An antibody against this site on a general stress protein from Bacillales has to satisfy two kinds of chemistry. A helical stretch presents charged and polar groups that need partners once water is displaced, while aromatic rings and neighbouring strands offer nonpolar surface to cover. Every structure and binding effect described here is a model's prediction, and none is an experimental result.

The target sequence is: MVQGVKETQLQEKIVKALSGNPVCSFATIEGNKPKVRYMALFNDNLTIYLATNKKTHKVEELQKNPHVHILTGFDGKPSSVILQVEGTAKISQNESLKEKLWQDDFKQYFEGKQDPNYVIIEVTPSQIEYMNGEGQPEVWQG

The starting antibody Fv, numbered sequentially along each chain, is: VH: QVQLVQSGAEVKKPGASVKVSCKAFGYTFTDRAIHWVRQAPGQGLEWVGWIRTSDGKTNYAQKFQGRVTMTRDTSISTAYMELSRLRSDDTAVYYCARPELPLGGFHIWGQGTMVTVSS VL: DIQMTQSPSSVSASVGDRVTIACRASESIGLKLNWYQQRPGKAPQLLIYAAKVLASGVPSRFSGSGSGTDFTLTINSLQPEDFATYYCQQSYFLPYTFGGGTKLEIK

A model of the two together, with the target as the first chain:
């Protein structure tokens, strides 16, 4: 009971932090080496979505190795809430999801919501570390 | 090392056209759109439009529709903006800028090209 | 088009001061708000994107806050190099639109 209440409170803090952080560093594995880039971050509860182009190298590498890491929350201040997300990714072409996440400025990259190159990386977290500079990191387990 | 370098200043008469170039260095030119932003002397910034460098598709602010043409030459990593039927209120510094995918902010700007329209 | 209203239009301050610049969007833009610094005769430079994220190399004395329609740029402990013009810009809807600018002058 106490463990369940603490995990519910931690999950709420993580969701709030995800929703307040529109960008992340997204790490993938290419062969045996890490690769990192900035991505726009969207979430639904703990599920993380990243819009991308199907033809990018990161999409090819995720089909070979789905393990990913996400760092987000740093805004240049010592008091930043920082999230470290370990998880697995899959590539989705689900039209309802693509429509939900579509933004007007994506027109500079894609023909539209139905562009076959417009795909969503869906990240399912297995572990999330929450840190706010006030104590030890709190760890959520999937 | 990522850099946008623009053509030099231009002086034009009303009714003429101007074509400004923007050459990209240090990245794969077709991976990013090029945006154009202008600034009249002593005034703020005004978005003109973008060109998607991979296929040449464009989007112009309504104010410039019909007078602006954006093109690119991928073989030399160069974008162009041409503004026709120039008026004195088109006098401005014209910047090209590259957005950072998919963040929306313009991380890289050209040095600017002054276009002066006077009779 | 989304109108961006920036205030004040100018502010006079001394080295070491704290300065706050406001930006209001005519409709919600979520967190898609960027801040630029422009020195005379130079191109604008990105300071902050996504309302609060510092661009690479920007000193921690700069900070951004807000969401929706109301946004703030704060400069703590002004330095001589901070005297410039500051612009907000929304990147939520095309056409992208900018605030009118805030000129920060040395007192």

The first candidate puts glycine in place of heavy-chain Arg32, in CDR-H1, and predicted affinity is higher than for the starting antibody. The arginine has no stable partner on the target, and glycine only grazes target Gln108 and Tyr109. Elsewhere, heavy-chain Arg52 comes to rest against target Glu111 and light-chain Lys52 gains a hydrogen bond to target Asn21, while light-chain Leu54 leaves target Asp75 and Gly76. Removing a bulky, unpaired charge may let the antibody settle differently. This candidate becomes the working design.

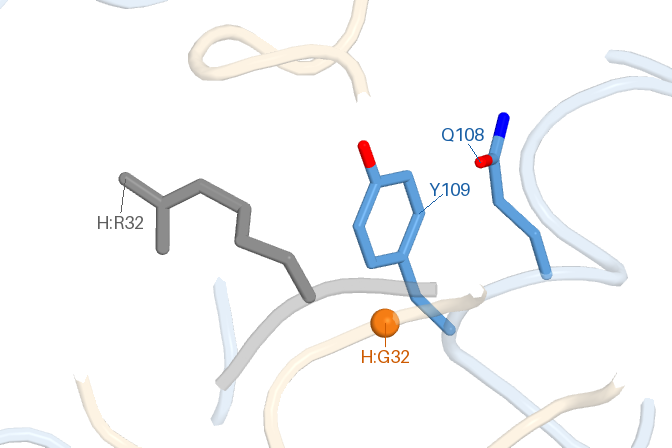
Glycine in place of heavy-chain Arg32 near target Gln108 and Tyr109, with the old residue gray, the new one orange and the target blue. In every panel, a dashed line is a polar contact in that particular model; the text counts only contacts that most of the models share.

With phenylalanine in place of light-chain Leu31, in CDR-L1, predicted affinity is again higher. Leucine lies against target Pro22, whereas the ring covers both Pro22 and Gly20. A flat aromatic face probably suits the proline ring and the accessible backbone of a glycine. The swap is kept.

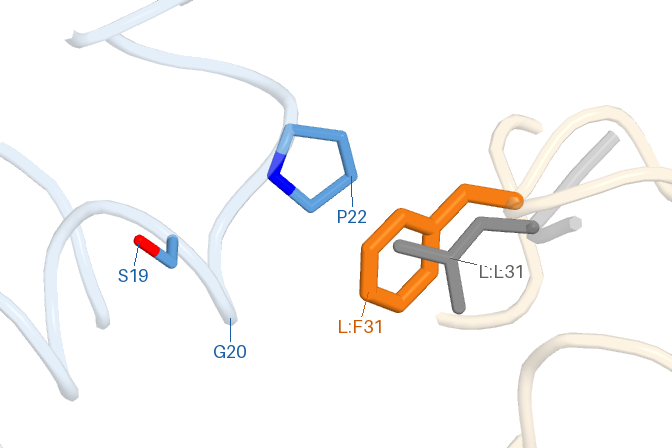
Phenylalanine in place of light-chain Leu31, beside target Ser19, Gly20 and Pro22.

Glutamate in place of heavy-chain Arg52, in CDR-H2, gives much lower predicted affinity. Arginine hydrogen-bonds to the backbone of target Lys107 and Phe110 and lies along Gln108 and Glu111. The candidate cannot be placed reliably on the target, so its contacts are unknown. A likely explanation is that glutamate cannot donate hydrogen bonds to backbone carbonyls and is repelled by Glu111. Arginine stays.

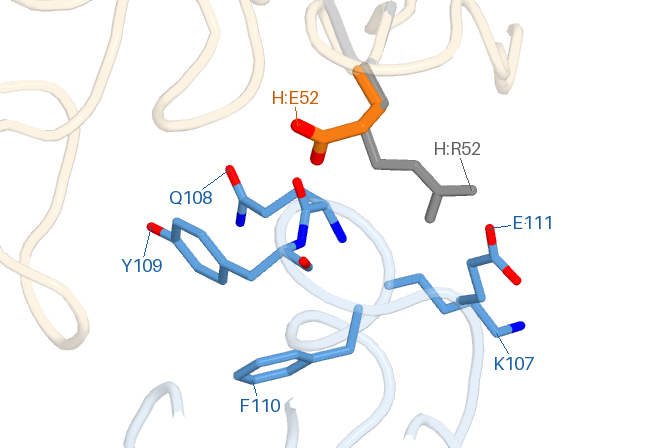
Glutamate in place of heavy-chain Arg52, overlaid on the working design's pose beside target Lys107 through Glu111.

Methionine in place of heavy-chain Pro102, in CDR-H3, takes predicted affinity higher. In the working design, proline only brushes target Tyr109. Methionine reaches target Ala51, on a strand, and the rings of Phe106, Tyr109 and Phe110, while light-chain Ala50 picks up contact with target Pro22. The long, flexible side chain appears to fill a hydrophobic recess that proline cannot reach. It joins the working design.

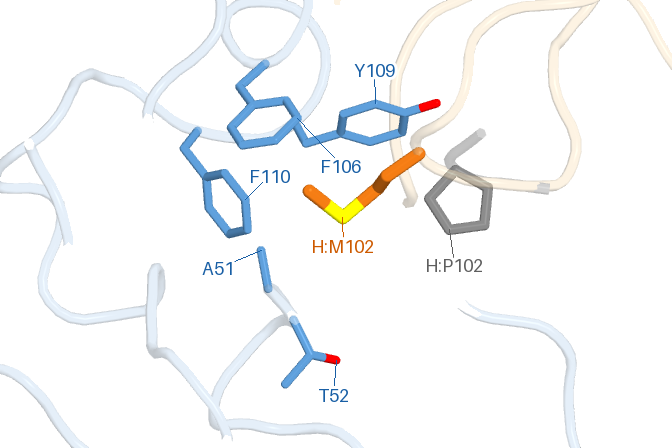
Methionine in place of heavy-chain Pro102, among target Ala51, Thr52, Phe106, Tyr109 and Phe110.

Histidine in place of light-chain Tyr96, in CDR-L3, leaves predicted affinity about the same. Tyrosine rests on target Asp105 and hydrogen-bonds to Gln108, while histidine bonds to Asp105 instead. Light-chain Tyr92 and Leu94 gain packing against target Gln103 and Asp104, respectively, but light-chain Tyr49 and Phe93 lose theirs against target Val23 and Asp104. These exchanges seem to cancel, and tyrosine remains.

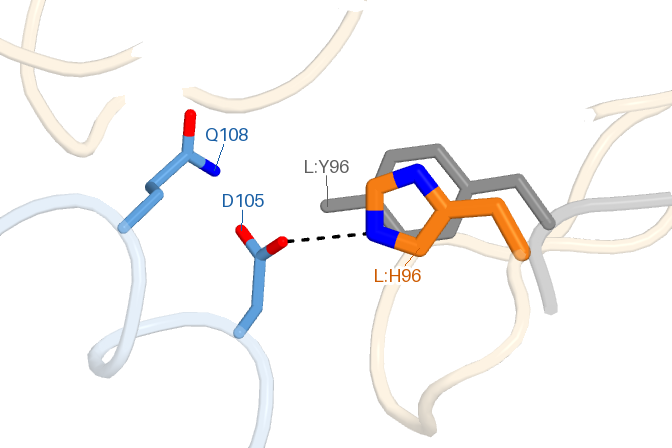
Histidine in place of light-chain Tyr96, with target Asp105 and Gln108.

The next candidate has threonine in place of light-chain Lys32, in CDR-L1, and predicted affinity hardly moves. Lysine forms a salt bridge with target Asp105 and a hydrogen bond to Gln103, whereas threonine scarcely reaches Gln103. New packing may make up the loss, as heavy-chain Leu101 meets target Met39 and heavy-chain Leu103 meets target Phe42 and Gln103. The working design keeps lysine.

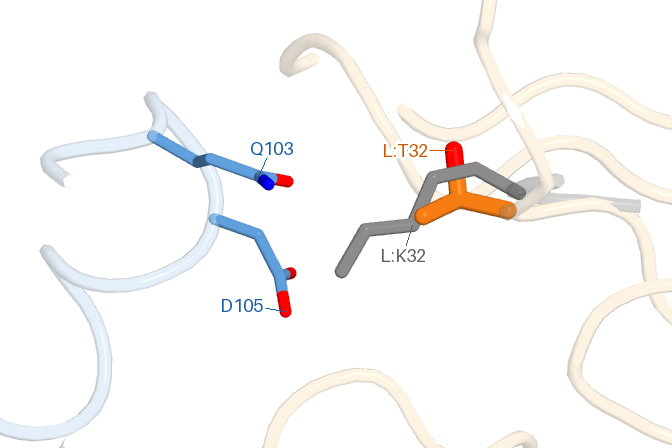
Threonine in place of light-chain Lys32, near target Gln103 and Asp105.

With aspartate in place of heavy-chain Arg52, predicted affinity is far lower. The hydrogen bonds to the target backbone disappear, leaving a glancing contact with target Gln108. Heavy-chain Lys57 gains a salt bridge to target Glu111, and light-chain Tyr92 gains packing against target Gln103 and a backbone-to-backbone hydrogen bond with Asp105, but these evidently do not compensate. Both acidic swaps suggest that arginine's reach, hydrogen-bond donors or charge matter here, so it is retained.

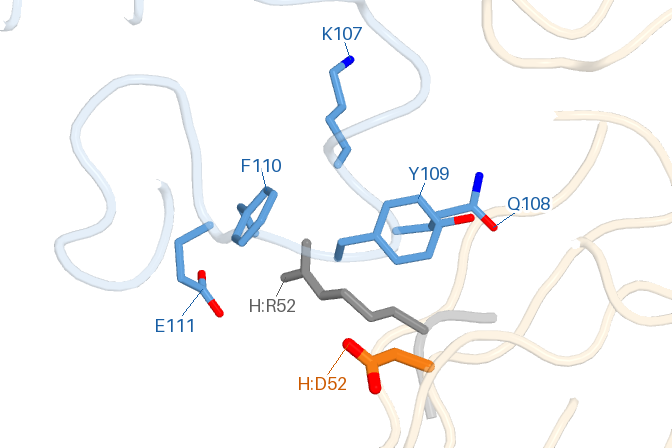
Aspartate in place of heavy-chain Arg52, beside target Lys107 through Glu111.

Glutamine in place of light-chain Lys52, in CDR-L2, yields similar predicted affinity. Lysine hydrogen-bonds to the backbone of target Gly20, and it both bonds to and leans on Asn21. Glutamine keeps only the Gly20 bond, which suggests that the charge and the Asn21 contacts add little. The swap is not adopted.

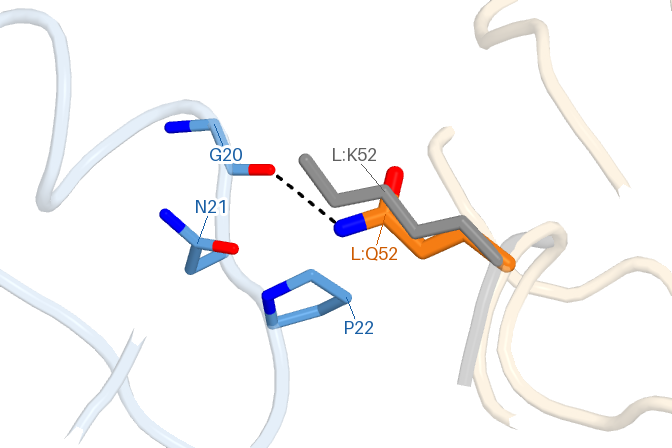
Glutamine in place of light-chain Lys52, with target Gly20, Asn21 and Pro22.

Leucine in place of the same light-chain Lys52 also leaves predicted affinity level. It gives up the hydrogen bonds altogether and sits against target Pro22. Polar bonds that compete with water often bring little net benefit, which could explain why charged, neutral and nonpolar side chains fare alike here. Lysine is carried forward.

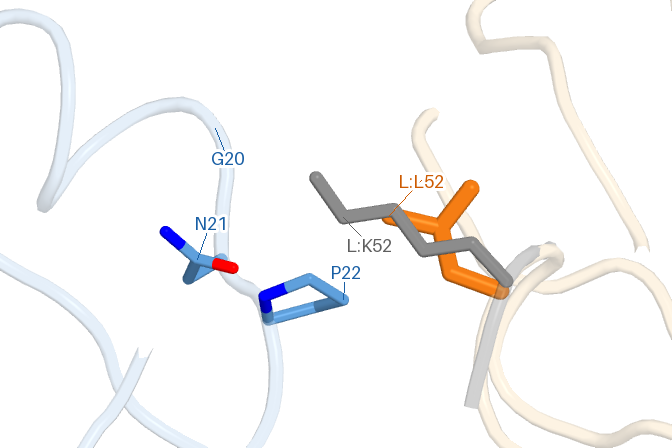
Leucine in place of light-chain Lys52, with target Gly20, Asn21 and Pro22.

Serine in place of heavy-chain Asp55, in CDR-H2, makes no clear difference to predicted affinity. Aspartate sits close to the like charge of target Glu111, and serine makes only faint contact with that residue. Removing the charge might seem helpful, but the repulsion may already be weakened by water or by nearby heavy-chain Arg52. Aspartate stays.

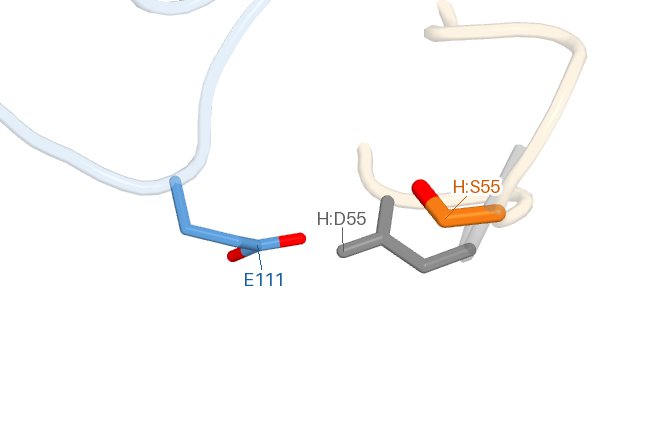
Serine in place of heavy-chain Asp55, near target Glu111.

For phenylalanine in place of light-chain Tyr92, in CDR-L3, predicted affinity is essentially unchanged. Either ring merely skims target Asp104, so the hydroxyl appears to have little to do at the interface. The working design retains tyrosine.

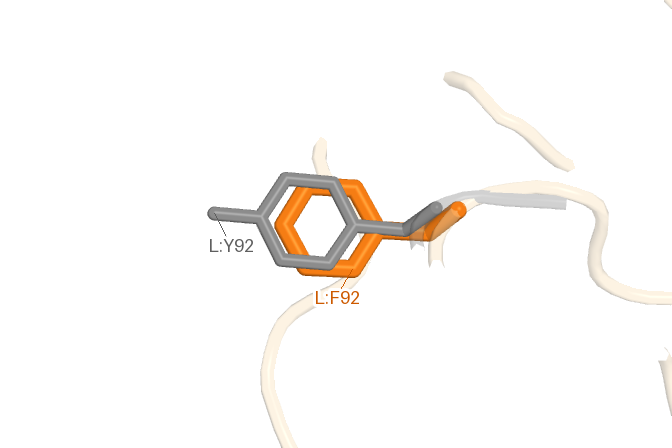
Phenylalanine in place of light-chain Tyr92, with no target residue close enough to be drawn.

Phenylalanine in place of light-chain Tyr96 likewise holds predicted affinity steady. The ring still rests on target Asp105, but the hydrogen bond to Gln108 goes with the hydroxyl. Light-chain Tyr92 gains contact with target Gln103 and light-chain Leu94 with target Lys107, while light-chain Phe93 loses target Asp104. As with histidine, this position's bond to Gln108 looks dispensable. The swap is set aside.

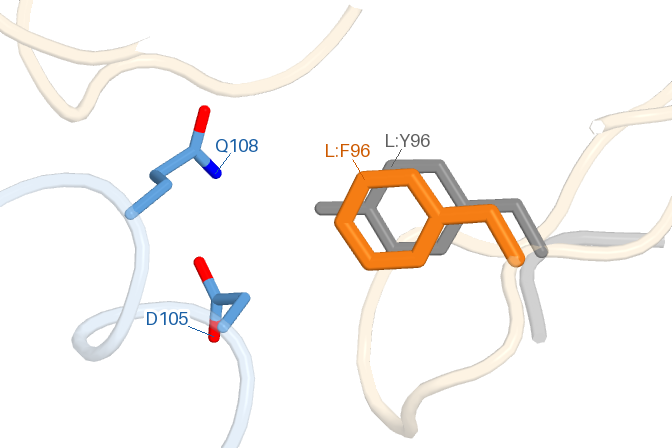
Phenylalanine in place of light-chain Tyr96, with target Asp105 and Gln108.

Arginine in place of heavy-chain Gly104, in CDR-H3, sends predicted affinity much lower. Neither residue makes lasting contact with the target, so the contacts do not explain the drop. The loop may need glycine's small size or backbone freedom to position its neighbours. Glycine is kept.

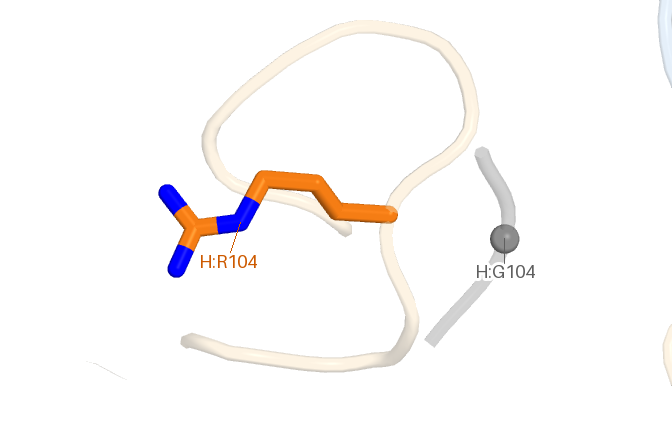
Arginine in place of heavy-chain Gly104, with the earlier antibody overlaid on the new pose and no target residue near enough to show.

With phenylalanine in place of light-chain Leu94, in CDR-L3, predicted affinity is higher. Both residues hydrogen-bond through their backbone to target Asp104, but the ring also lies against Asp104, Asp105 and Gln108. Even polar side chains have carbon atoms to pack against, and the broader ring probably makes use of them. The swap is adopted.

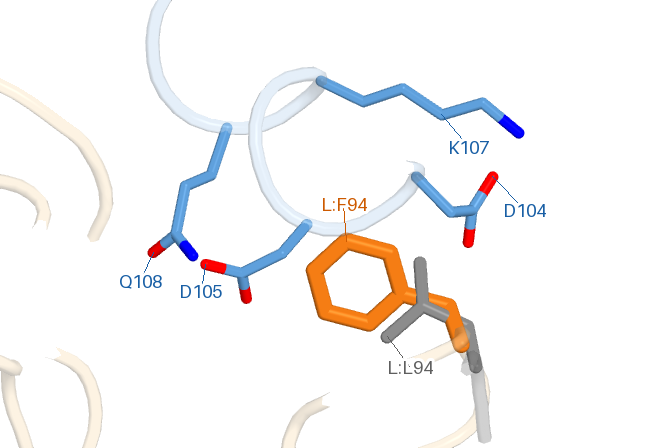
Phenylalanine in place of light-chain Leu94, beside target Asp104, Asp105, Lys107 and Gln108.

This candidate is the best of the series, combining heavy-chain Gly32 and Met102 with light-chain Phe31 and Phe94. Its predicted affinity is far higher than that of the starting antibody, and its interface is modelled with confidence.

Its sequence is: VH: QVQLVQSGAEVKKPGASVKVSCKAFGYTFTDGAIHWVRQAPGQGLEWVGWIRTSDGKTNYAQKFQGRVTMTRDTSISTAYMELSRLRSDDTAVYYCARPELMLGGFHIWGQGTMVTVSS VL: DIQMTQSPSSVSASVGDRVTIACRASESIGFKLNWYQQRPGKAPQLLIYAAKVLASGVPSRFSGSGSGTDFTLTINSLQPEDFATYYCQQSYFFPYTFGGGTKLEIK

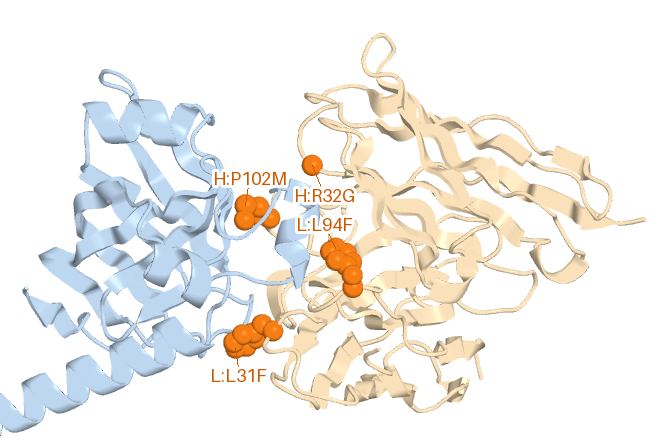
The whole final complex, with the target pale blue, the antibody pale orange and the side chains that differ from the start as orange spheres.

Against this target, the predictions favor arginine at heavy-chain position 52, bonding to the backbone of target Lys107 and Phe110, and a long nonpolar side chain such as methionine at heavy-chain 102, reaching target Phe106, Tyr109 and Phe110. They prefer phenylalanine to leucine at light-chain 31, over target Gly20 and Pro22, and at light-chain 94, against the polar helix. Light-chain positions 32, 52, 92 and 96 and heavy-chain 55 tolerate the swaps tried, even where a hydrogen bond or salt bridge is lost. The choices to avoid are an acidic residue at heavy-chain 52 and arginine at heavy-chain 32 or, especially, 104, both positions where glycine gives higher predicted affinity.